Designing a small binder for RimM, where the chain ends in phenylalanine

The most distinctive feature of this site is a phenylalanine at the very end of the target chain. It is a large, flat, greasy side chain, with a tryptophan and an acidic residue close by in the sequence. The target is the ribosome maturation factor RimM from Betaproteobacteria, a protein that helps bacteria assemble the small ribosomal subunit. The binder is a minibinder of 68 residues. Nothing here was tested in the lab: the structures and the effects on binding are all model predictions.

Target sequence: MLPALEAAELPADAIEVGRIADAWGIKGWFKVLPHSAQPEALFSSKRWFLQAPGASANAAFRLAIREAKEHSDCIVASSEEVPDRNAAEALRGARVFVPRSSFPTAGDDEYYWVDLIGLSVVNREGVTLGTVRELLATGPQTTLVLTAEEDGKNVERMVPFVSVFVDKVDLAGRLITVDWQPEF

Starting design: SDELTIRYFAGGREVFLTVIEVEPGRPNPYRATIRTDGRRRDLDGLTRSEALAIIDFALEMRERAARR

Predicted starting complex, target first:
């Protein structure tokens, strides 16, 4: 039985930030598994948008969060709209979205991964290395995964996202300048 | 004496990362060399965390090539 949540369309700037795993306890709390390296995005808004498994592209439900906190390697959350365990269990498998506009301002030299996706990457000599498709955790650090089309073929390049190789991240210009070579 | 070389592949091309601790006890004691046929990049004055980051990158590249 689904909770009585308000139907809504996903915001245009919605970012999928996690997935509801299961109920937690008997008071309507539920577990949320954040997607990869930026779990703090779940805390950026008290208004989440949920999309049921297999739902149509923009069909969602709004959920007002009363409290969210870290617990072990997941997040647990509560809402007045989810009053008991049965209501929490009905959320299992839902995809969790938050508007990008609600994200806290990143600190100096900190970047959200979602803001880096799609940026062009060039080296100091003006050679285009590709466009950021995704990021990977490589130990405690991050690696940019780039795609480019060269001679009619798709190529993949990897660039360590560490200060010795990254000269500038220009979010407004949608460009990252790196000290890297296409052959590396 | 703390020299490490990792061979990995980028686009089918062999690439070698060599990391050496050249000035033990200094804050930036590591040197790294990335080399391939026709290209070489030398990095001096790396911290331990910078050296480990490059090593972790190279190990990931090697693992991805092994899966192809």

The final phenylalanine is Phe184. In the model of the starting design, the binder's Ala10, Val15, Ile34, Thr36, Arg39 and Arg41 all packed against it. Ile34 also reached the target's Phe165 and Trp180, while Arg39 paired with the target's Glu183. The binder's single long helix covered a second area, where Phe57 sat among Thr143, Met158, Val159, Pro160 and Trp180 of the target. Each variant below was built on the running best, which at first was this starting design.

The first variant combined Thr36 to Ser, in a loop, with Met61 to Ile, on the helix. It is predicted to bind about as well as the starting design, which stayed the running best. Thr36 had packed on Phe184; Ser36 instead packed on Glu183 and hydrogen-bonded to its backbone. Ile61 kept Met61's contact with Met158. Arg39 lost its hydrogen bond to Gln181, so the small gain and the small loss may have offset each other.

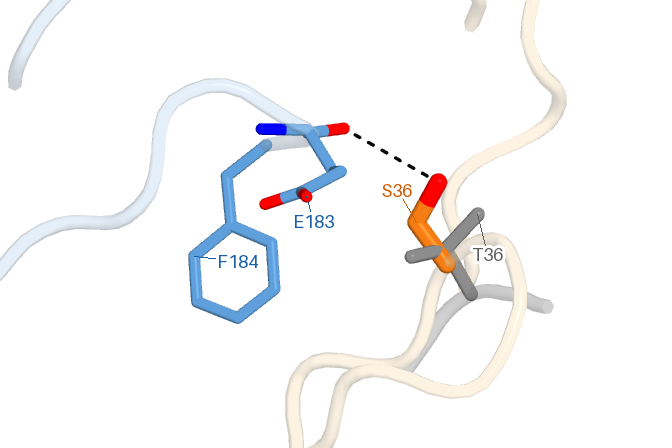
Thr36 to Ser beside Glu183 and Phe184 of the target, with the old side chain in gray, the new one in orange and the target's residues in blue. Throughout, dashed lines are the polar contacts of just the one model drawn; the text follows the consensus of the predictions, so the two can differ.

Next came four substitutions: Ile34 to Tyr, Arg40 to His, Phe57 to Trp and Met61 to Leu. Together they are expected to hurt binding badly, and none was kept. Tyr34 still met Trp180 and Phe184 but lost Phe165. Trp57 kept most of Phe57's contacts and added a hydrogen bond to the backbone of Met158, though it lost Val159. His40 and Leu61 touched what their predecessors had. Arg39, itself unchanged, lost its contacts with Gln181 and its packing on Glu183. One likely factor is that the larger side chains at 34 and 57 fitted less well.

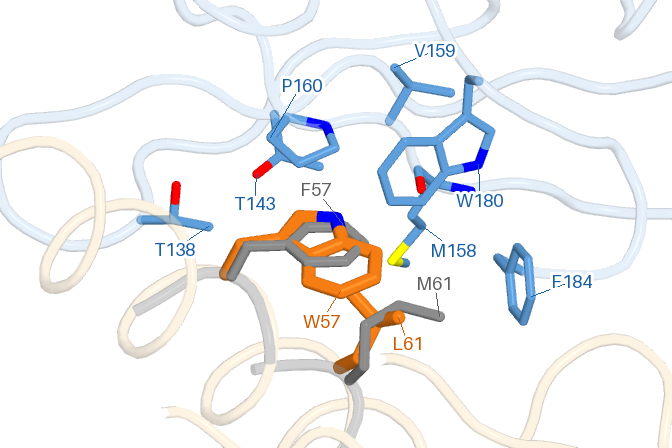
Phe57 to Trp and Met61 to Leu, near Met158, Pro160 and Trp180 of the target.

Another variant paired Arg39 to His with Arg64 to Lys. It is predicted to bind more weakly, so the starting design remained the running best. Arg39 had formed a salt bridge with Glu183 and had also engaged Gln181 and Phe184; His39 only packed on Glu183. On the helix, Lys64 kept both the salt bridge with Glu156 and the packing on Met158. The loss of a firm positive charge opposite Glu183 is the likelier reason, though the two changes were not separated.

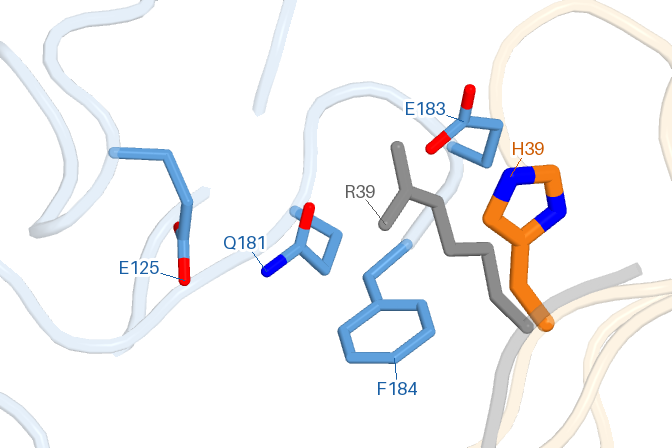
Arg39 to His, near Glu125, Gln181, Glu183 and Phe184 of the target.

Two helix positions then changed together: Asp56 to Arg and Glu60 to Leu. This variant is predicted to improve binding, and both substitutions were carried forward. Asp56 had made only light contact around Thr138, Gly139 and Pro140, whereas Arg56 packed on Thr138 and Pro140. Glu60 had packed on Thr138 alone; Leu60 reached Thr138, Thr143 and Met158. A plausible reason is that a greasy side chain suits Met158 better than a charged one, but the pair cannot be credited separately.

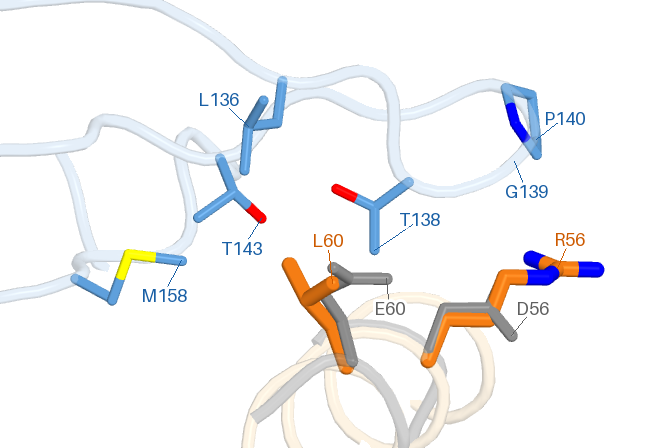
Asp56 to Arg and Glu60 to Leu, near Thr138, Pro140, Thr143 and Met158 of the target.

The following variant added Arg7 to Pro, Thr36 to Ser, Gly38 to Thr and Ser49 to Glu. It comes out ahead in the prediction, and all four joined the running best. The contacts do not explain why. Pro7 touched nothing on the target, as Arg7 had not; Thr38 and Glu49 made only glancing contact; and Ser36 touched Phe184 more lightly than Thr36 had. In this new running best, Arg39 bridged to both Glu125 and Glu183, Arg56 hydrogen-bonded to Gln141, and Arg68 formed a salt bridge with Glu156.

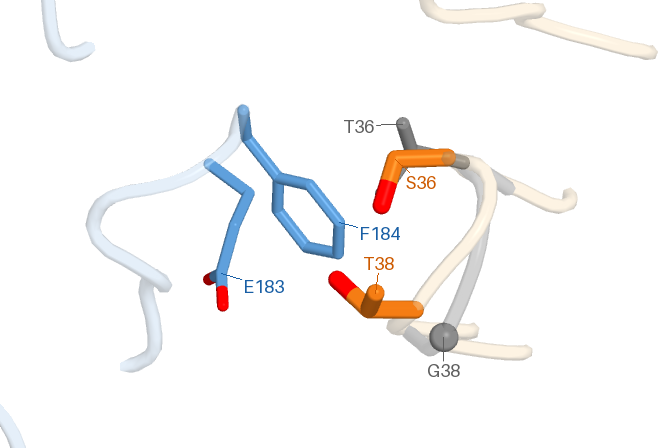
Thr36 to Ser and Gly38 to Thr, near Glu183 and Phe184 of the target.

Against that design, one variant carried Ile34 to Met, Arg39 to Lys, Phe57 to Leu and Met61 to Phe. It is predicted to impair binding, and the running best was unchanged. Met34 lost Phe165, Lys39 lost both salt bridges and the contact with Gln181, and Leu57 lost Thr143. Phe61 still packed on Met158. Arg41 gained hydrogen bonds to Gln181 and to the backbone of Asp179, but these did not make up the difference. The lost charge pairing at 39 may be part of the cause.

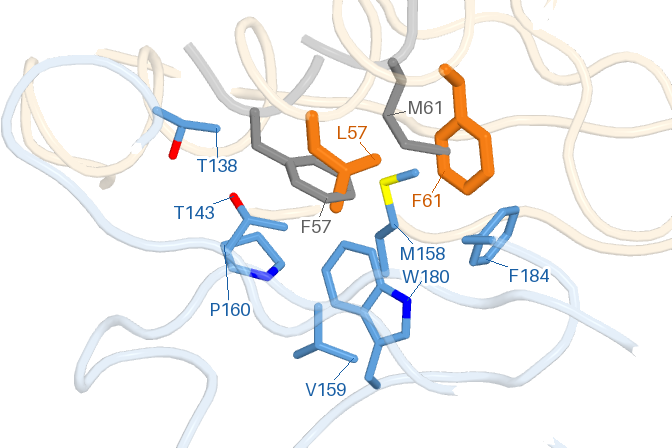
Phe57 to Leu and Met61 to Phe, near Met158, Val159, Pro160 and Trp180 of the target.

Arg39 to Gln, Leu46 to Tyr, Phe57 to Met and Leu60 to Met were tried together. The variant is predicted to bind much more weakly, and it was dropped. Gln39 merely grazed Glu183, without a salt bridge. Met57 lost Thr143 and Val159 but met Phe184, and Met60 exchanged Thr143 for Leu136. Tyr46 made only light contact with Phe165 and Phe184. The whole binder also settled in a shifted position, so no single contact can be blamed; an uncharged residue at 39 probably did not help.

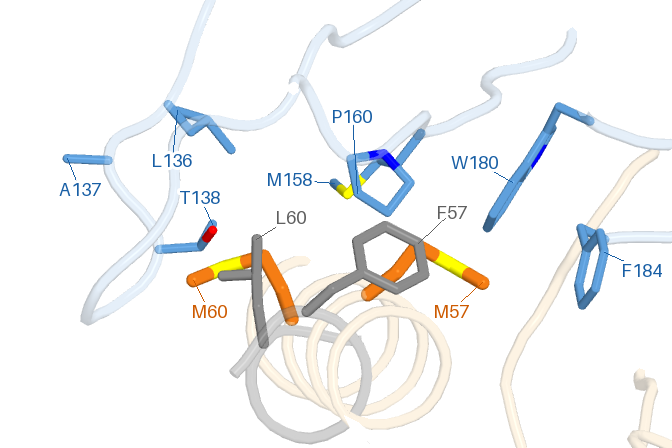
Phe57 to Met and Leu60 to Met, near Leu136, Thr138, Met158 and Trp180 of the target.

A further variant held Ala10 to Val, Ser36 to Gln, Phe57 to Tyr and Arg68 to Asp. It falls far behind in the prediction, leaving the running best in place. Val10 and Gln36 both gained packing on Glu183. Tyr57 hydrogen-bonded to the backbone of Phe184 but lost Thr143 and Val159. Asp68 lost the salt bridge that Arg68 had made with Glu156, as expected when a negative charge replaces a positive one near an acidic residue. That may have contributed, alongside the other three changes.

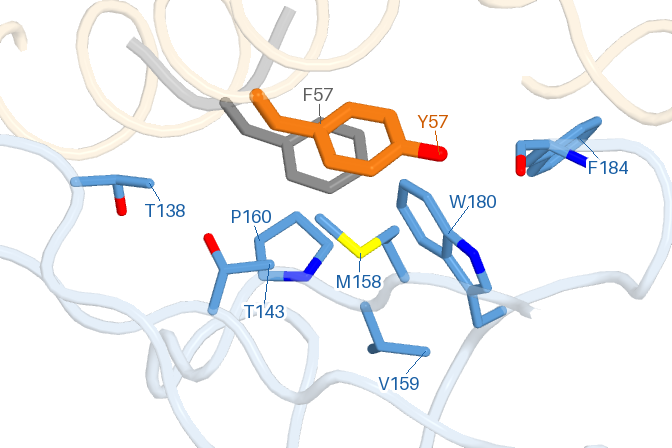
Phe57 to Tyr, near Thr143, Met158, Pro160 and Trp180 of the target.

Then came Tyr8 to Phe, Ser36 to Thr, Arg56 to Ala and Ala65 to Ser. Binding is expected to suffer heavily, and nothing was kept. Tyr8 had lightly touched Trp180 and Phe184, and Phe8 did not. Thr36, the starting residue restored, made no steady contact, and position 65 faced no target residue before or after. Ala56 still packed on Thr138 but lost Pro140 and the hydrogen bond to Gln141, being too small and nonpolar to replace arginine there.

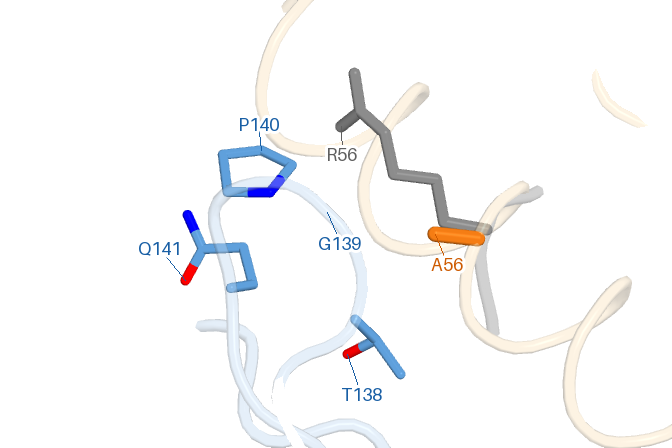
Arg56 to Ala, near Thr138, Pro140 and Gln141 of the target.

The next variant carried Tyr8 to Phe, Thr47 to Ser, Arg48 to Pro and Arg56 to Ser. It is predicted to bind far more weakly than the running best, which stood. Phe8 again lost the light touch on Trp180 and Phe184. Positions 47 and 48 had no steady contact with the target in either design. Ser56 only brushed Thr138, losing Pro140 and Gln141, and its short side chain is a reasonable suspect among the four.

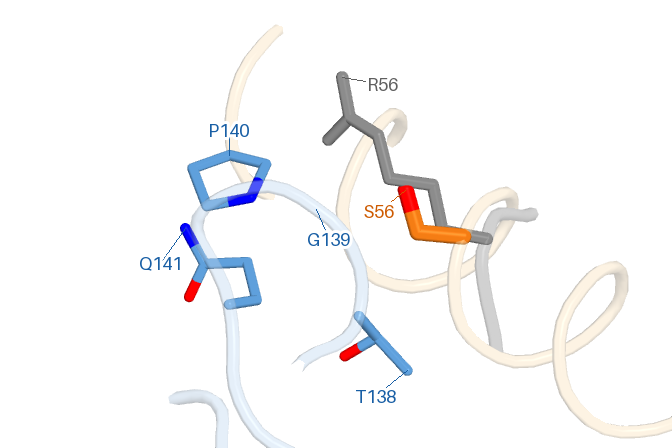
Arg56 to Ser, near Thr138, Pro140 and Gln141 of the target.

Ile34 to Val and Ala53 to Leu made up another variant. It is predicted to impair binding, so neither was adopted. Val34 kept Trp180 and Phe184 but lost Phe165, which fits its smaller side chain. Leu53 held on to Gln141 and Val162 and added Pro140, yet Arg56 nearby gave up its hydrogen bond to Gln141.

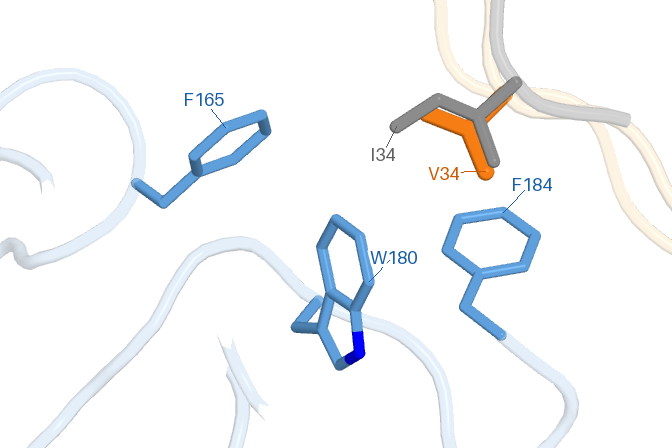
Ile34 to Val, near Phe165, Trp180 and Phe184 of the target.

Val22 to Pro, in a loop, was paired with Gly45 to Asn, on a strand. The variant comes out level with the running best, which was not replaced. Neither position had a steady contact with the target, before or after, which fits the lack of change.

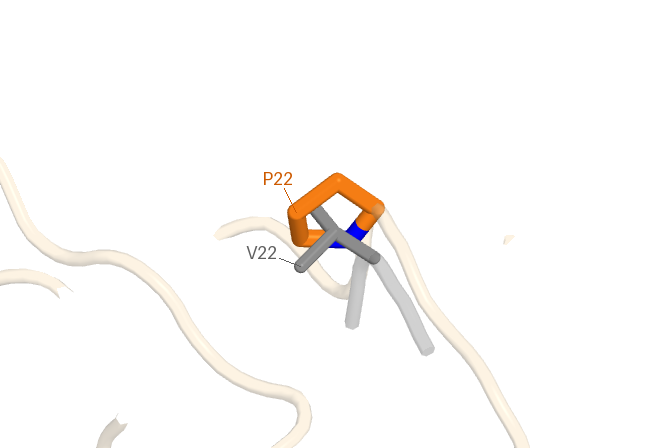
Val22 to Pro, with no target residue close enough to be drawn.

Four substitutions followed: Ile6 to Phe, Tyr8 to Phe, Arg39 to Trp and Arg64 to Leu. They are predicted to weaken binding severely, and the running best held. Trp39 still packed on Gln181 and Phe184 but gave up the salt bridges with Glu125 and Glu183. Leu64 lost the one with Glu156 and barely reached Met158. Phe6 met nothing, and Phe8 lost Tyr8's light contacts. Replacing two positive charges that faced acidic residues is a likely part of the cause.

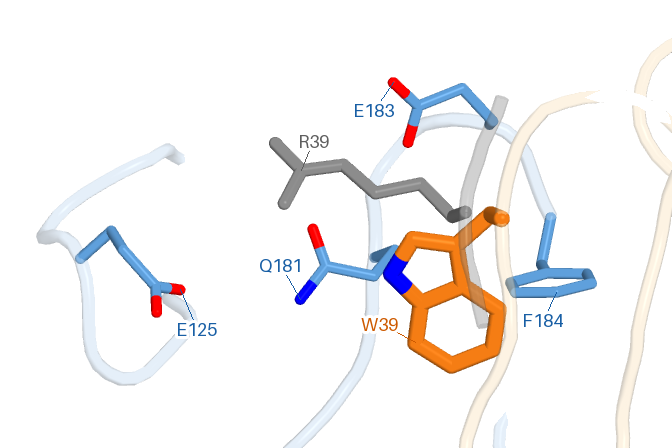
Arg39 to Trp, near Glu125, Gln181, Glu183 and Phe184 of the target.

Ile34 to Thr was then joined to Leu46 to Ile. This variant is expected to hurt binding greatly, and it was set aside. Thr34 packed only on Phe184, losing both Phe165 and Trp180, while Ile46 touched Val164 as lightly as Leu46 had. A smaller, more polar side chain is a poor match for three aromatic neighbors, which probably explains much of the drop.

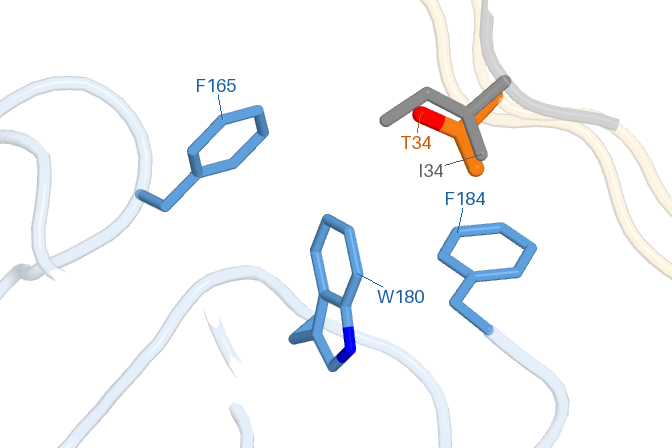
Ile34 to Thr, near Phe165, Trp180 and Phe184 of the target.

Another set was Ala10 to Pro, Ile54 to Leu, Arg56 to Glu and Arg64 to Gly. It falls well behind in the prediction, and the running best was kept. Pro10 still packed on Phe184, and Leu54 on Phe165. Glu56 kept Thr138 but lost Pro140 and Gln141. Gly64, with no side chain to offer, lost Leu136, Met158 and the salt bridge with Glu156, a likely contributor.

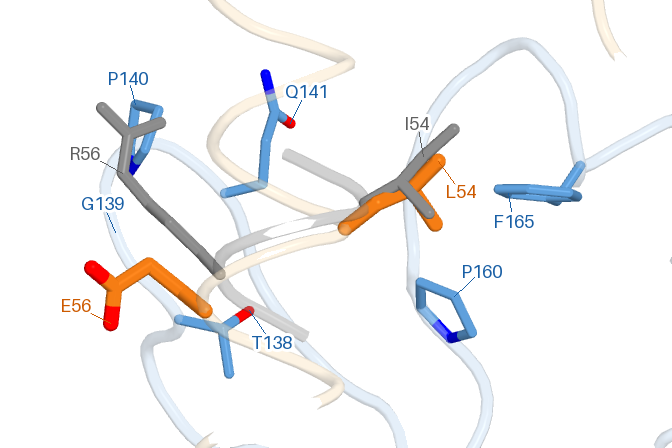
Arg56 to Glu and Ile54 to Leu, near Thr138, Pro140, Gln141 and Phe165 of the target.

Gly11 to Asn was tried with Val22 to Pro, both in loops. Predicted binding is essentially unchanged, and neither was carried forward. Asn11 gained a hydrogen bond to the backbone of Glu156 where Gly11 had no steady contact, while Pro22 again met nothing. The new bond apparently adds little.

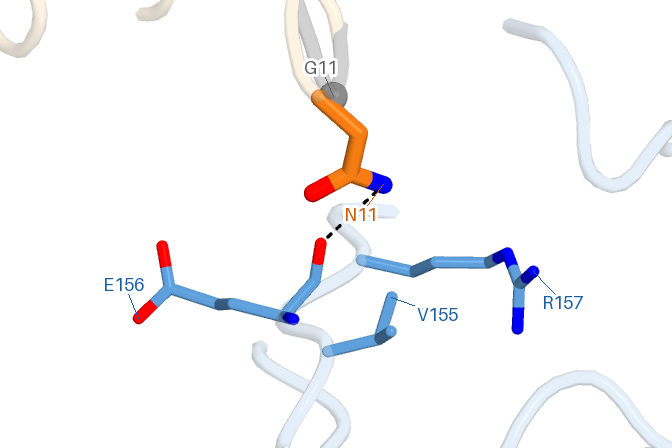
Gly11 to Asn, near Val155, Glu156 and Arg157 of the target.

Tyr8 to Ile and Arg56 to Thr formed the next variant. It is predicted to bind far more weakly, so the running best did not change. Ile8 lost the light contacts with Trp180 and Phe184. Thr56 packed on Thr138 but, shorter than arginine and uncharged, lost Pro140 and the hydrogen bond to Gln141. Either change could be responsible.

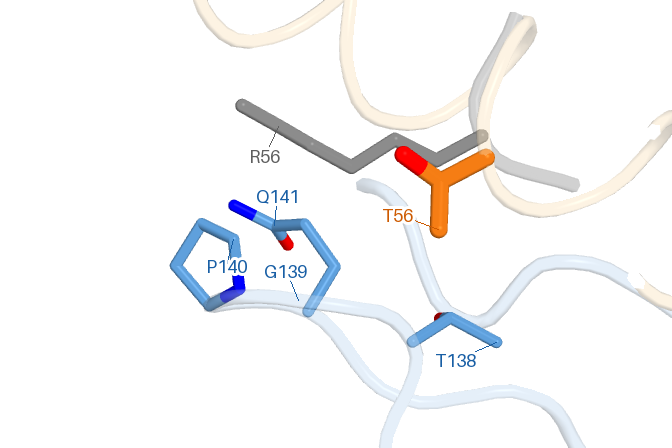
Arg56 to Thr, near Thr138, Pro140 and Gln141 of the target.

The overall best is therefore the starting design with Arg7 to Pro, Thr36 to Ser, Gly38 to Thr, Ser49 to Glu, Asp56 to Arg and Glu60 to Leu. It is predicted to bind more tightly than the start.

Final design: SDELTIPYFAGGREVFLTVIEVEPGRPNPYRATIRSDTRRRDLDGLTREEALAIIRFALLMRERAARR

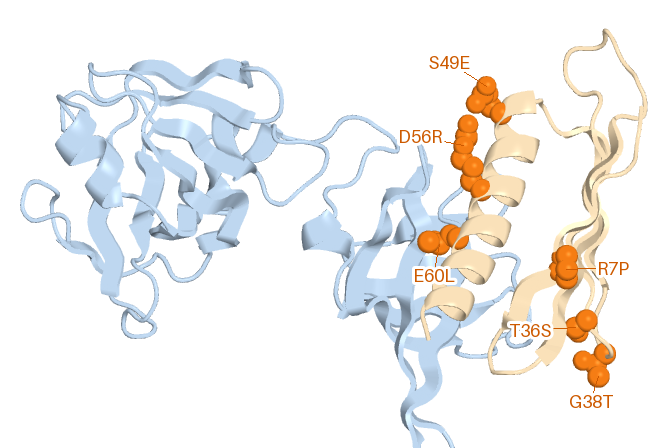
The whole final complex, with the target in pale blue, the binder in pale orange and the side chains that differ from the start as orange spheres.

What does this target want from a binder? The predictions favor a greasy side chain of isoleucine's size and shape at position 34, touching Phe165, Trp180 and Phe184 together. Tyr, Met, Val and Thr each lost Phe165, and every variant carrying one fell behind. At 57 they favor Phe among Met158, Pro160 and Trp180; Trp, Leu, Met and Tyr all appeared in weaker variants.

Position 39 favors arginine, facing Glu125 and Glu183. His, Lys, Gln and Trp all came with losses. Arg64 and Arg68 offer positive charge to Glu156; Lys64 kept that pairing, so charge may matter more there than the exact residue. At 56, arginine reaches Thr138, Pro140 and Gln141, and Ala, Ser, Thr and Glu all fared much worse. Leu60 suits the neighborhood of Thr138, Thr143 and Met158, while position 61 accepted Ile with no predicted cost in the starting design.

Things to avoid are shrinking or adding polarity at 34, removing the positive charge at 39, and cutting back Arg56. Tyr8 also deserves caution, since every variant that lost it did badly. These substitutions always came in company, so each lesson is a pattern and not an isolated proof. Loop positions away from the target, such as 22, look free to change but offer little to gain.